# Substitutions in a minibinder against a DUF3052 domain-containing protein

The target is a DUF3052 domain-containing protein from Actinomycetes.

Target sequence: MTDTDARARKLQLKPGSTLWIWPVGTATEHLAVSGFEGTDIDEADVAIIFAANQAEVDEVLAEHGDALAKTRVVWIVYAKGNKTDMNRDTLWVQLAEHGFKAVSQVSYSTTLSALRVRLLKDSERAPA

Starting binder sequence: QNFTAEELLALFRANEGKALSPMQRINLLSALEQNAVDFTLAERRALRVEFKKVAPELRDEDLAFLEEPQ

Predicted starting complex, target first:
Amino acid sequence: MTDTDARARKLQLKPGSTLWIWPVGTATEHLAVSGFEGTDIDEADVAIIFAANQAEVDEVLAEHGDALAKTRVVWIVYAKGNKTDMNRDTLWVQLAEHGFKAVSQVSYSTTLSALRVRLLKDSERAPA
Amino acid sequence: QNFTAEELLALFRANEGKALSPMQRINLLSALEQNAVDFTLAERRALRVEFKKVAPELRDEDLAFLEEPQ
Repeated sequence: MTDTDARARKLQLKPGSTLWIWPVGTATEHLAVSGFEGTDIDEADVAIIFAANQAEVDEVLAEHGDALAKTRVVWIVYAKGNKTDMNRDTLWVQLAEHGFKAVSQVSYSTTLSALRVRLLKDSERAPA
Repeated sequence: QNFTAEELLALFRANEGKALSPMQRINLLSALEQNAVDFTLAERRALRVEFKKVAPELRDEDLAFLEEPQ
């Protein structure tokens, strides 16, 4: 099994999965998966978000949050080592402000973590 | 860090009934998810049962990666 195949399985890509990658133009060497068709977020099986900072997380969730809420698997990929304004603790709070929660994390690369996120279920929400 | 299925079962059993923080629960699920690609279906089913005892608040869909090899 190649590193590309192992990464695809770790990110829960299935045969025939479609991908949405944000931002547009993200360097493909970071993704390093093959055999998966890119598509619109509304049709994507897996979403992979490469966020450089808190502002980009706010941007993607503000613009695409409704579609991401329906996506089977959503990953926010961010830099390890507290080298930005983000870490898992800040993301926990930030995601909740958008109605999302973190559920798990895997290592994406030696320098990047991938945080799996989903919409909060009704029982997890504070009343409006 | 790599864990065997047996090591993860022991880890989940050791944490059953504890008042874990959200981050501690993420850490346990993350350990499972990081290693699950290497486990058999039987091992994943056993791990799912034991993990649900640790984090009963999570949806079945949050654990769906354990149901199929691919």

All structures and binding changes described here are computational predictions, not laboratory measurements.

1. The starting binder is the first template, and it receives Leu29→Gln/Gln34→Asn/Asp62→Trp. Leu29 lies against target Val103 and Ser104, Gln34 hydrogen-bonds to the backbone of target Ser107, and Asp62 forms a salt bridge with target Arg118. The variant is a much poorer predicted binder. It has no reliable placement on the target, so lost hydrophobic contact, a shortened amide and a bulky indole all remain possible causes.

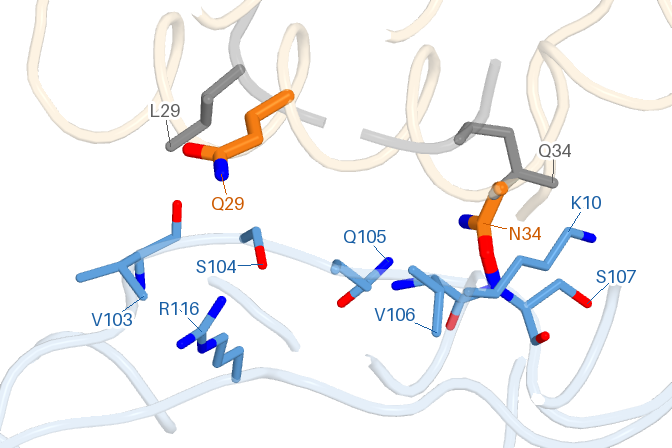
Gln34→Asn and Leu29→Gln near target Val103, Ser104 and Ser107, with old side chains in gray, new ones in orange and target residues in blue. Dashes in these pictures mark polar contacts in a single prediction; some don't hold up in repeat predictions, and the text doesn't count them.

2. In Ile26→Trp/Arg59→Lys/Asp62→Thr, the original Ile26 sits among target Arg88, Trp92, Ala102, Val103 and Ser104, while binder Arg59 and Asp62 both meet target Arg118. Predicted binding is far poorer. The complex is too uncertain to interpret; tryptophan may be too large for this site, though its effect is not isolated.

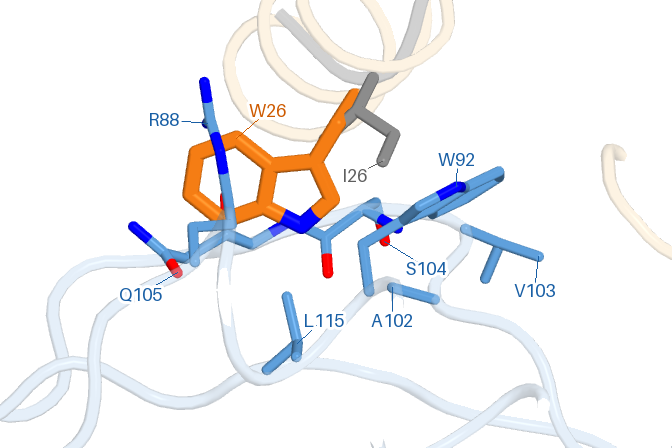
Ile26→Trp, overlaid on the template's pose, among target Arg88, Trp92 and Val103.

3. Asn27→Asp/Leu28→Met/Leu29→Met alters the binder's second helix. Asn27 hydrogen-bonds to target Arg88, Leu28 has no consistent partner, and Leu29 touches target Val103 and Ser104. The result is a comparable predicted binder, and the template stays. Asp27 forms a salt bridge with Arg88 and Met29 keeps leucine's partners, but contacts lost elsewhere with target Gln12, Gln105 and Val106 may offset any gain.

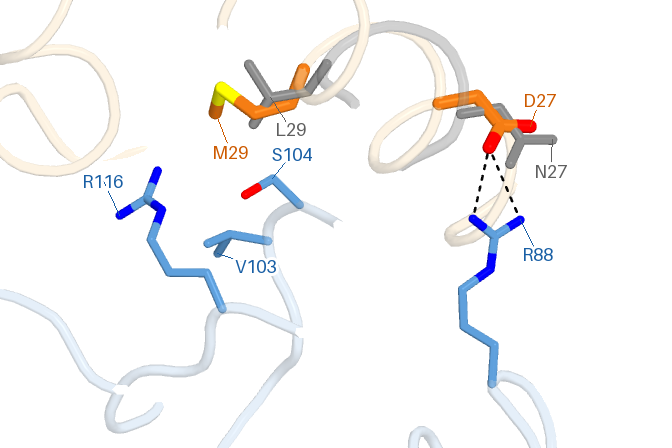
Leu29→Met and Asn27→Asp beside target Arg88, Val103 and Ser104.

4. Asn27→Ser/Arg59→Met/Asp62→Ala replaces three residues that meet target arginines: the first contacts Arg88, the other two Arg118. Predicted binding is about the same, so the template is kept. None of the new residues holds a steady contact, but binder Glu57, Leu58 and Asp60 pick up target Arg118, Val103 and Lys121, respectively, which suggests that this stretch can compensate.

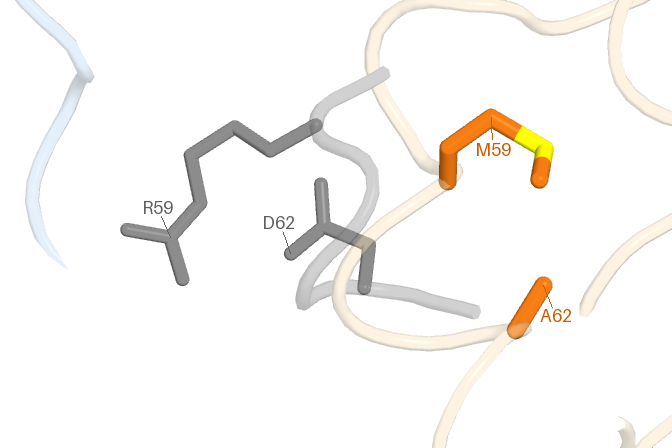
Asp62→Ala and Arg59→Met, with the template overlaid on the variant's pose and no target residue near enough to draw.

5. Pro22→Met changes a second-helix residue that rests against target Trp92. This gives a poorer predicted binder, with no well-defined binding mode. Proline's compact, rigid ring probably suits the flat indole better than a flexible chain does.

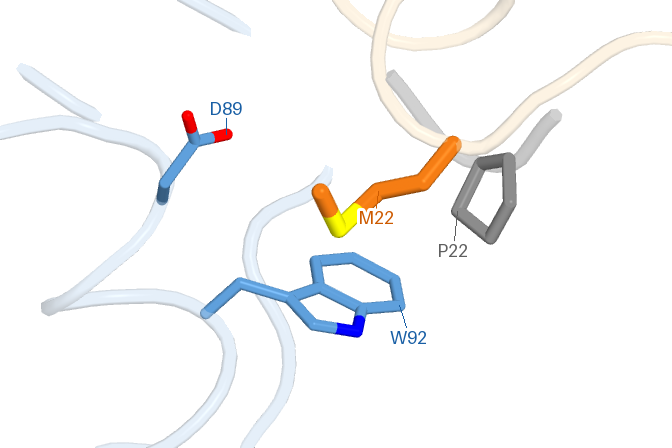
Pro22→Met next to target Asp89 and Trp92.

6. Asp62→Glu lengthens a fourth-helix residue that pairs with target Arg118 and makes a backbone hydrogen bond to target Arg116. The variant is a poorer predicted binder, and its position on the target is uncertain. Since the charge is unchanged and alanine is tolerated in variant 4, extra length seems the likelier problem.

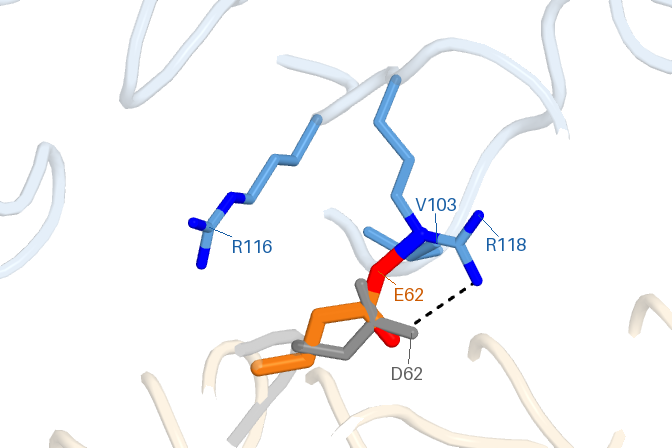
Asp62→Glu with target Val103, Arg116 and Arg118.

7. Met23→Arg/Leu29→Met/Arg48→Lys spans two helices. Met23 leans on target Arg88 and Trp92, Leu29 on target Val103 and Ser104, and Arg48, in the third helix, makes no lasting contact. A poorer predicted binder results. No dependable complex emerges, but placing a positive charge beside Arg88 is a plausible cause.

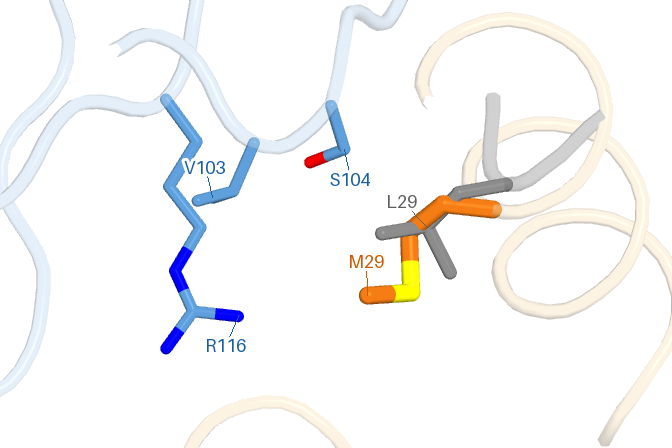
Leu29→Met near target Val103, Ser104 and Arg116.

8. Leu29→His/Gln34→Val/Asp62→Ile revisits the binder residues that contact target Val103 and Ser104, the Ser107 backbone, and Arg118. This is a far poorer predicted binder, and it finds no convincing fit. Valine cannot make a side-chain hydrogen bond, isoleucine cannot make a salt bridge, and histidine is more polar than leucine; any of these could contribute.

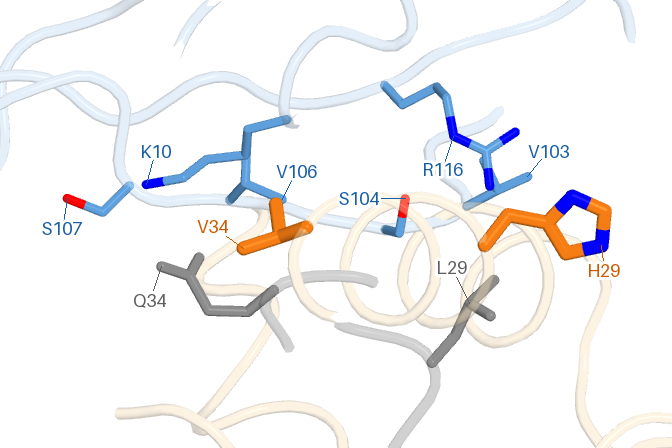
Leu29→His and Gln34→Val, overlaid on the template's pose, near target Val103, Ser104 and Ser107.

9. In Leu29→Met/Gln34→Glu/Arg59→Ser, the old leucine touches target Val103 and Ser104, the glutamine bonds to target Ser107, and the arginine lies against target Arg118 and Lys121. Predicted binding is essentially unchanged, and the template stands. Glu34 keeps the backbone bond, touches target Val106 and forms a salt bridge with target Lys10, while Ser59 only grazes Lys121. As in variant 3, an added charge pair comes with no net gain.

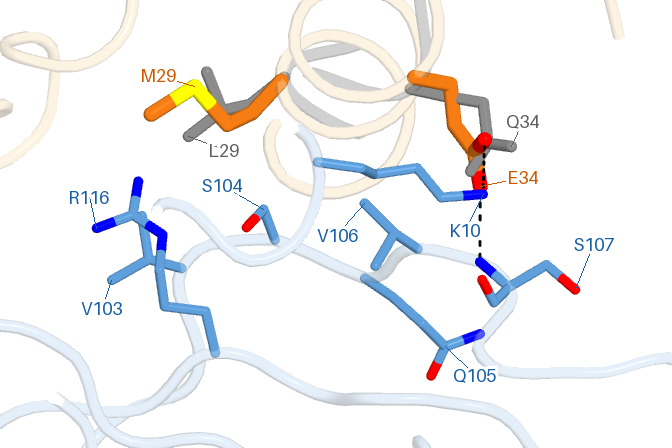
Gln34→Glu and Leu29→Met with target Lys10, Val103, Val106 and Ser107.

10. The next variant is Glu33→Lys/Gln34→Met/Asp62→Glu. Glu33 hydrogen-bonds to target Gln12 and Ser104 and pairs with target Arg116, while Gln34 and Asp62 hold target Ser107 and Arg118. It is a much poorer predicted binder, without a trustworthy bound structure. Reversing the charge beside Arg116 is probably costly, although Glu62 is already unfavorable alone.

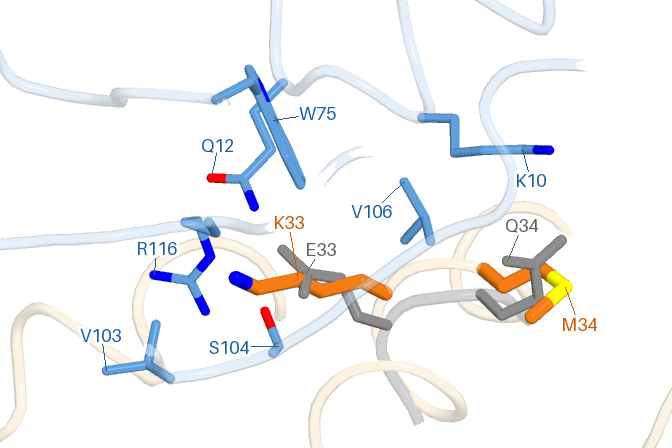
Gln34→Met and Glu33→Lys, overlaid on the template's pose, near target Gln12, Ser104 and Arg116.

11. Leu58→Tyr changes a binder loop residue that only brushes target Lys101 and Arg118. The variant is a much better predicted binder and becomes the template. Tyr58 lies against target Val103 and hydrogen-bonds to its backbone, while binder Leu29 gives up its Val103 contact. The ring and hydroxyl together likely anchor a loop position that was scarcely engaged.

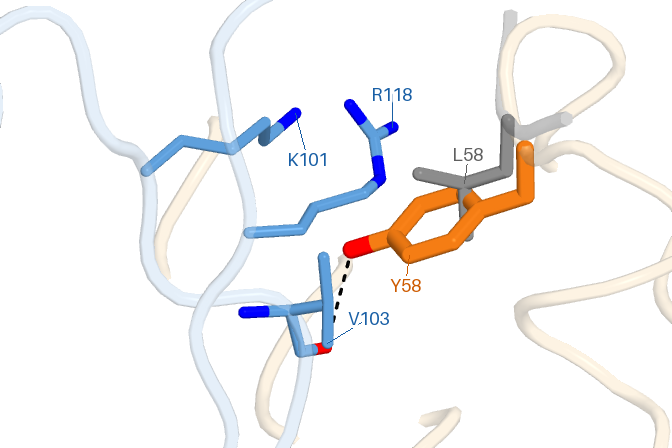
Leu58→Tyr beside target Lys101, Val103 and Arg118.

12. On the Tyr58 template, Glu68→Met replaces a residue near the binder's C terminus that has no regular target partner. This yields a better predicted binder, which is carried forward as the template. Met68 settles against target Gln12, and binder Met23 gains contact with target Arg88. The flexible, nonpolar chain probably helps by covering more surface at the edge of the interface.

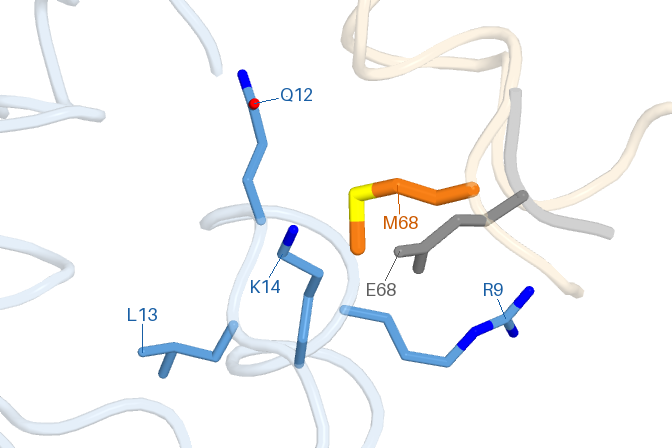
Glu68→Met near target Arg9, Gln12, Leu13 and Lys14.

13. Glu33→Tyr exchanges the carboxylate that links target Gln12, Ser104 and Arg116 for an aromatic ring. Predicted binding is much poorer. Tyr33 bonds to the backbone of target Arg9 and touches target Lys10, Gln12 and Val106, but the original polar network disappears, along with the bond from binder Gln34 to target Ser107. The new contacts apparently cannot replace that charge pairing and hydrogen bonding.

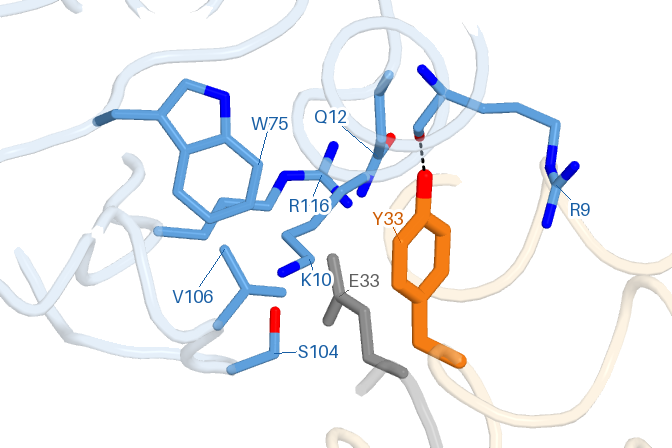
Glu33→Tyr among target Arg9, Lys10, Gln12, Ser104 and Arg116.

14. Leu29→Met now appears alone, at the position beside target Val103 and Ser104. The variant is a poorer predicted binder than the template. Met29 touches only Ser104, so branched leucine may fit this spot more snugly. The same substitution is present in neutral variants 3 and 9, suggesting that its cost depends on context or can be masked.

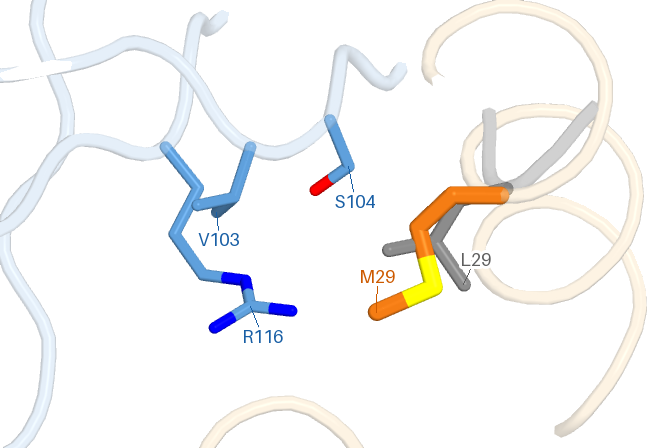
Leu29→Met beside target Val103, Ser104 and Arg116.

15. Ser30→Leu alters a small second-helix residue that sits against target Gln105 and hydrogen-bonds to its backbone. The outcome is a far poorer predicted binder with no clear docking position. Leucine lacks the hydroxyl, and its bulk probably keeps the helix from approaching the target strand.

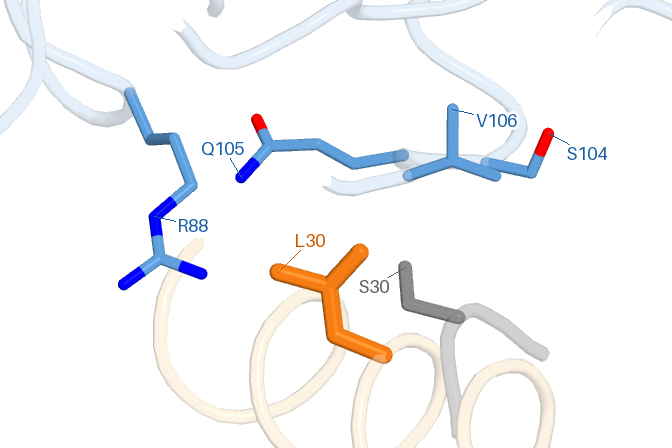
Ser30→Leu with target Arg88, Ser104, Gln105 and Val106.

16. Leu29→Tyr puts an aromatic ring where leucine faces target Val103 and Ser104. This makes a much poorer predicted binder. Tyr29 touches both and hydrogen-bonds to target Arg116, yet binder Ile26, Ser30 and Glu33 lose packing against target Arg88, Gln105 and Val106, respectively. The larger ring may gain its own contacts by displacing the rest of the helix.

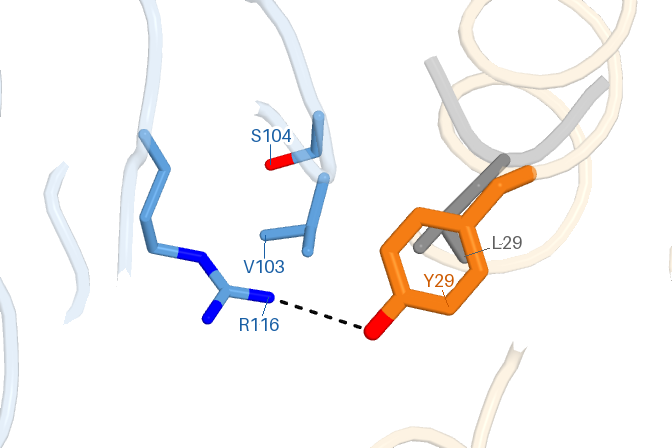
Leu29→Tyr near target Val103, Ser104 and Arg116.

17. Ile26→Phe/Leu29→Met/Glu57→Lys combines helix and loop substitutions. Ile26 occupies the site formed by target Arg88, Trp92 and Ala102 to Ser104, Leu29 lies alongside, and Glu57 has no stable contact in this template. The variant is a better predicted binder and becomes the template. Phe26 keeps isoleucine's partners and also reaches target Gln105 and Leu115, Met29 touches target Ser104, and Lys57 just skims target Glu124. Fuller packing by phenylalanine is the likeliest reason, given that Met29 alone is unfavorable, but no variant isolates it.

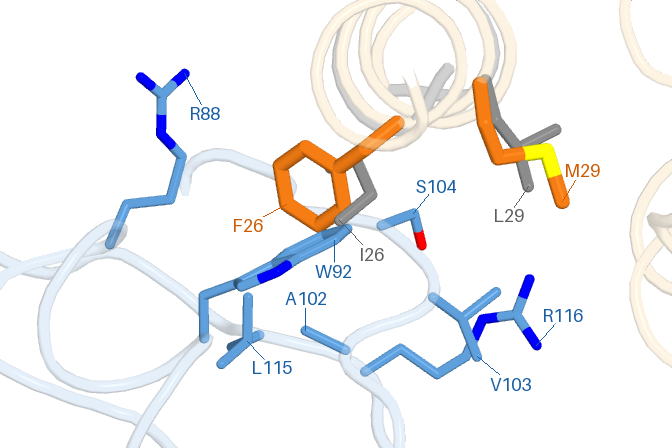
Ile26→Phe and Leu29→Met among target Arg88, Trp92, Ser104 and Leu115.

Variant 17 is the best design overall and a far better predicted binder than the start, with a confidently modelled interface. It carries Ile26→Phe/Leu29→Met/Glu57→Lys/Leu58→Tyr/Glu68→Met.

Final binder sequence: QNFTAEELLALFRANEGKALSPMQRFNLMSALEQNAVDFTLAERRALRVEFKKVAPKYRDEDLAFLEMPQ

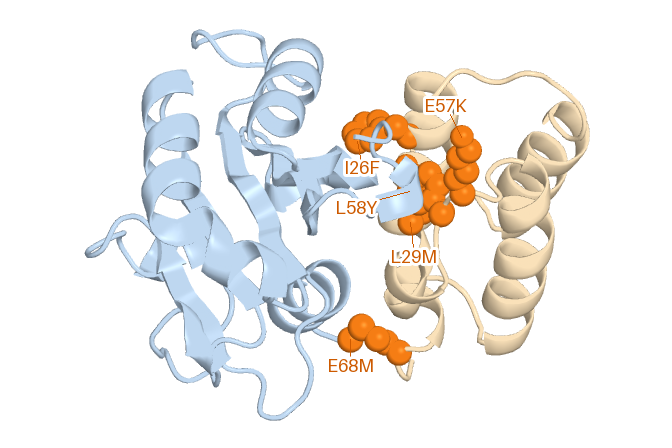
The final complex, with the target in pale blue, the binder in pale orange and side chains that differ from the start as orange spheres.

For this target, the predictions favor a binder helix laid against Trp92 and the strand from Ala102 to Ser107. One end of that helix is best kept nonpolar, with Pro22, Met23 and a hydrophobic residue at position 26, phenylalanine in the best design. Farther along, the preference turns polar: a small Ser30 for the target's Gln105 backbone, Glu33 for its Gln12, Ser104 and Arg116, and glutamine or glutamate at position 34 for its Ser107 backbone. Between them, position 29 suits a medium-sized aliphatic chain. Outside the helix, the clearest predicted gains come from Tyr58 against target Val103 and Met68 against target Gln12.

The predictions argue against tyrosine at binder positions 29 and 33, bulk at 30, methionine at 22 and a residue longer than aspartate at 62. Positive charge at 23 or 33 and tryptophan at 26 also look unfavorable, though they appear only in combinations. Although the site is rich in arginine and lysine, the variants that add salt bridges show no net predicted gain, so the better prospect is to add packing and backbone hydrogen bonds while preserving the existing polar network.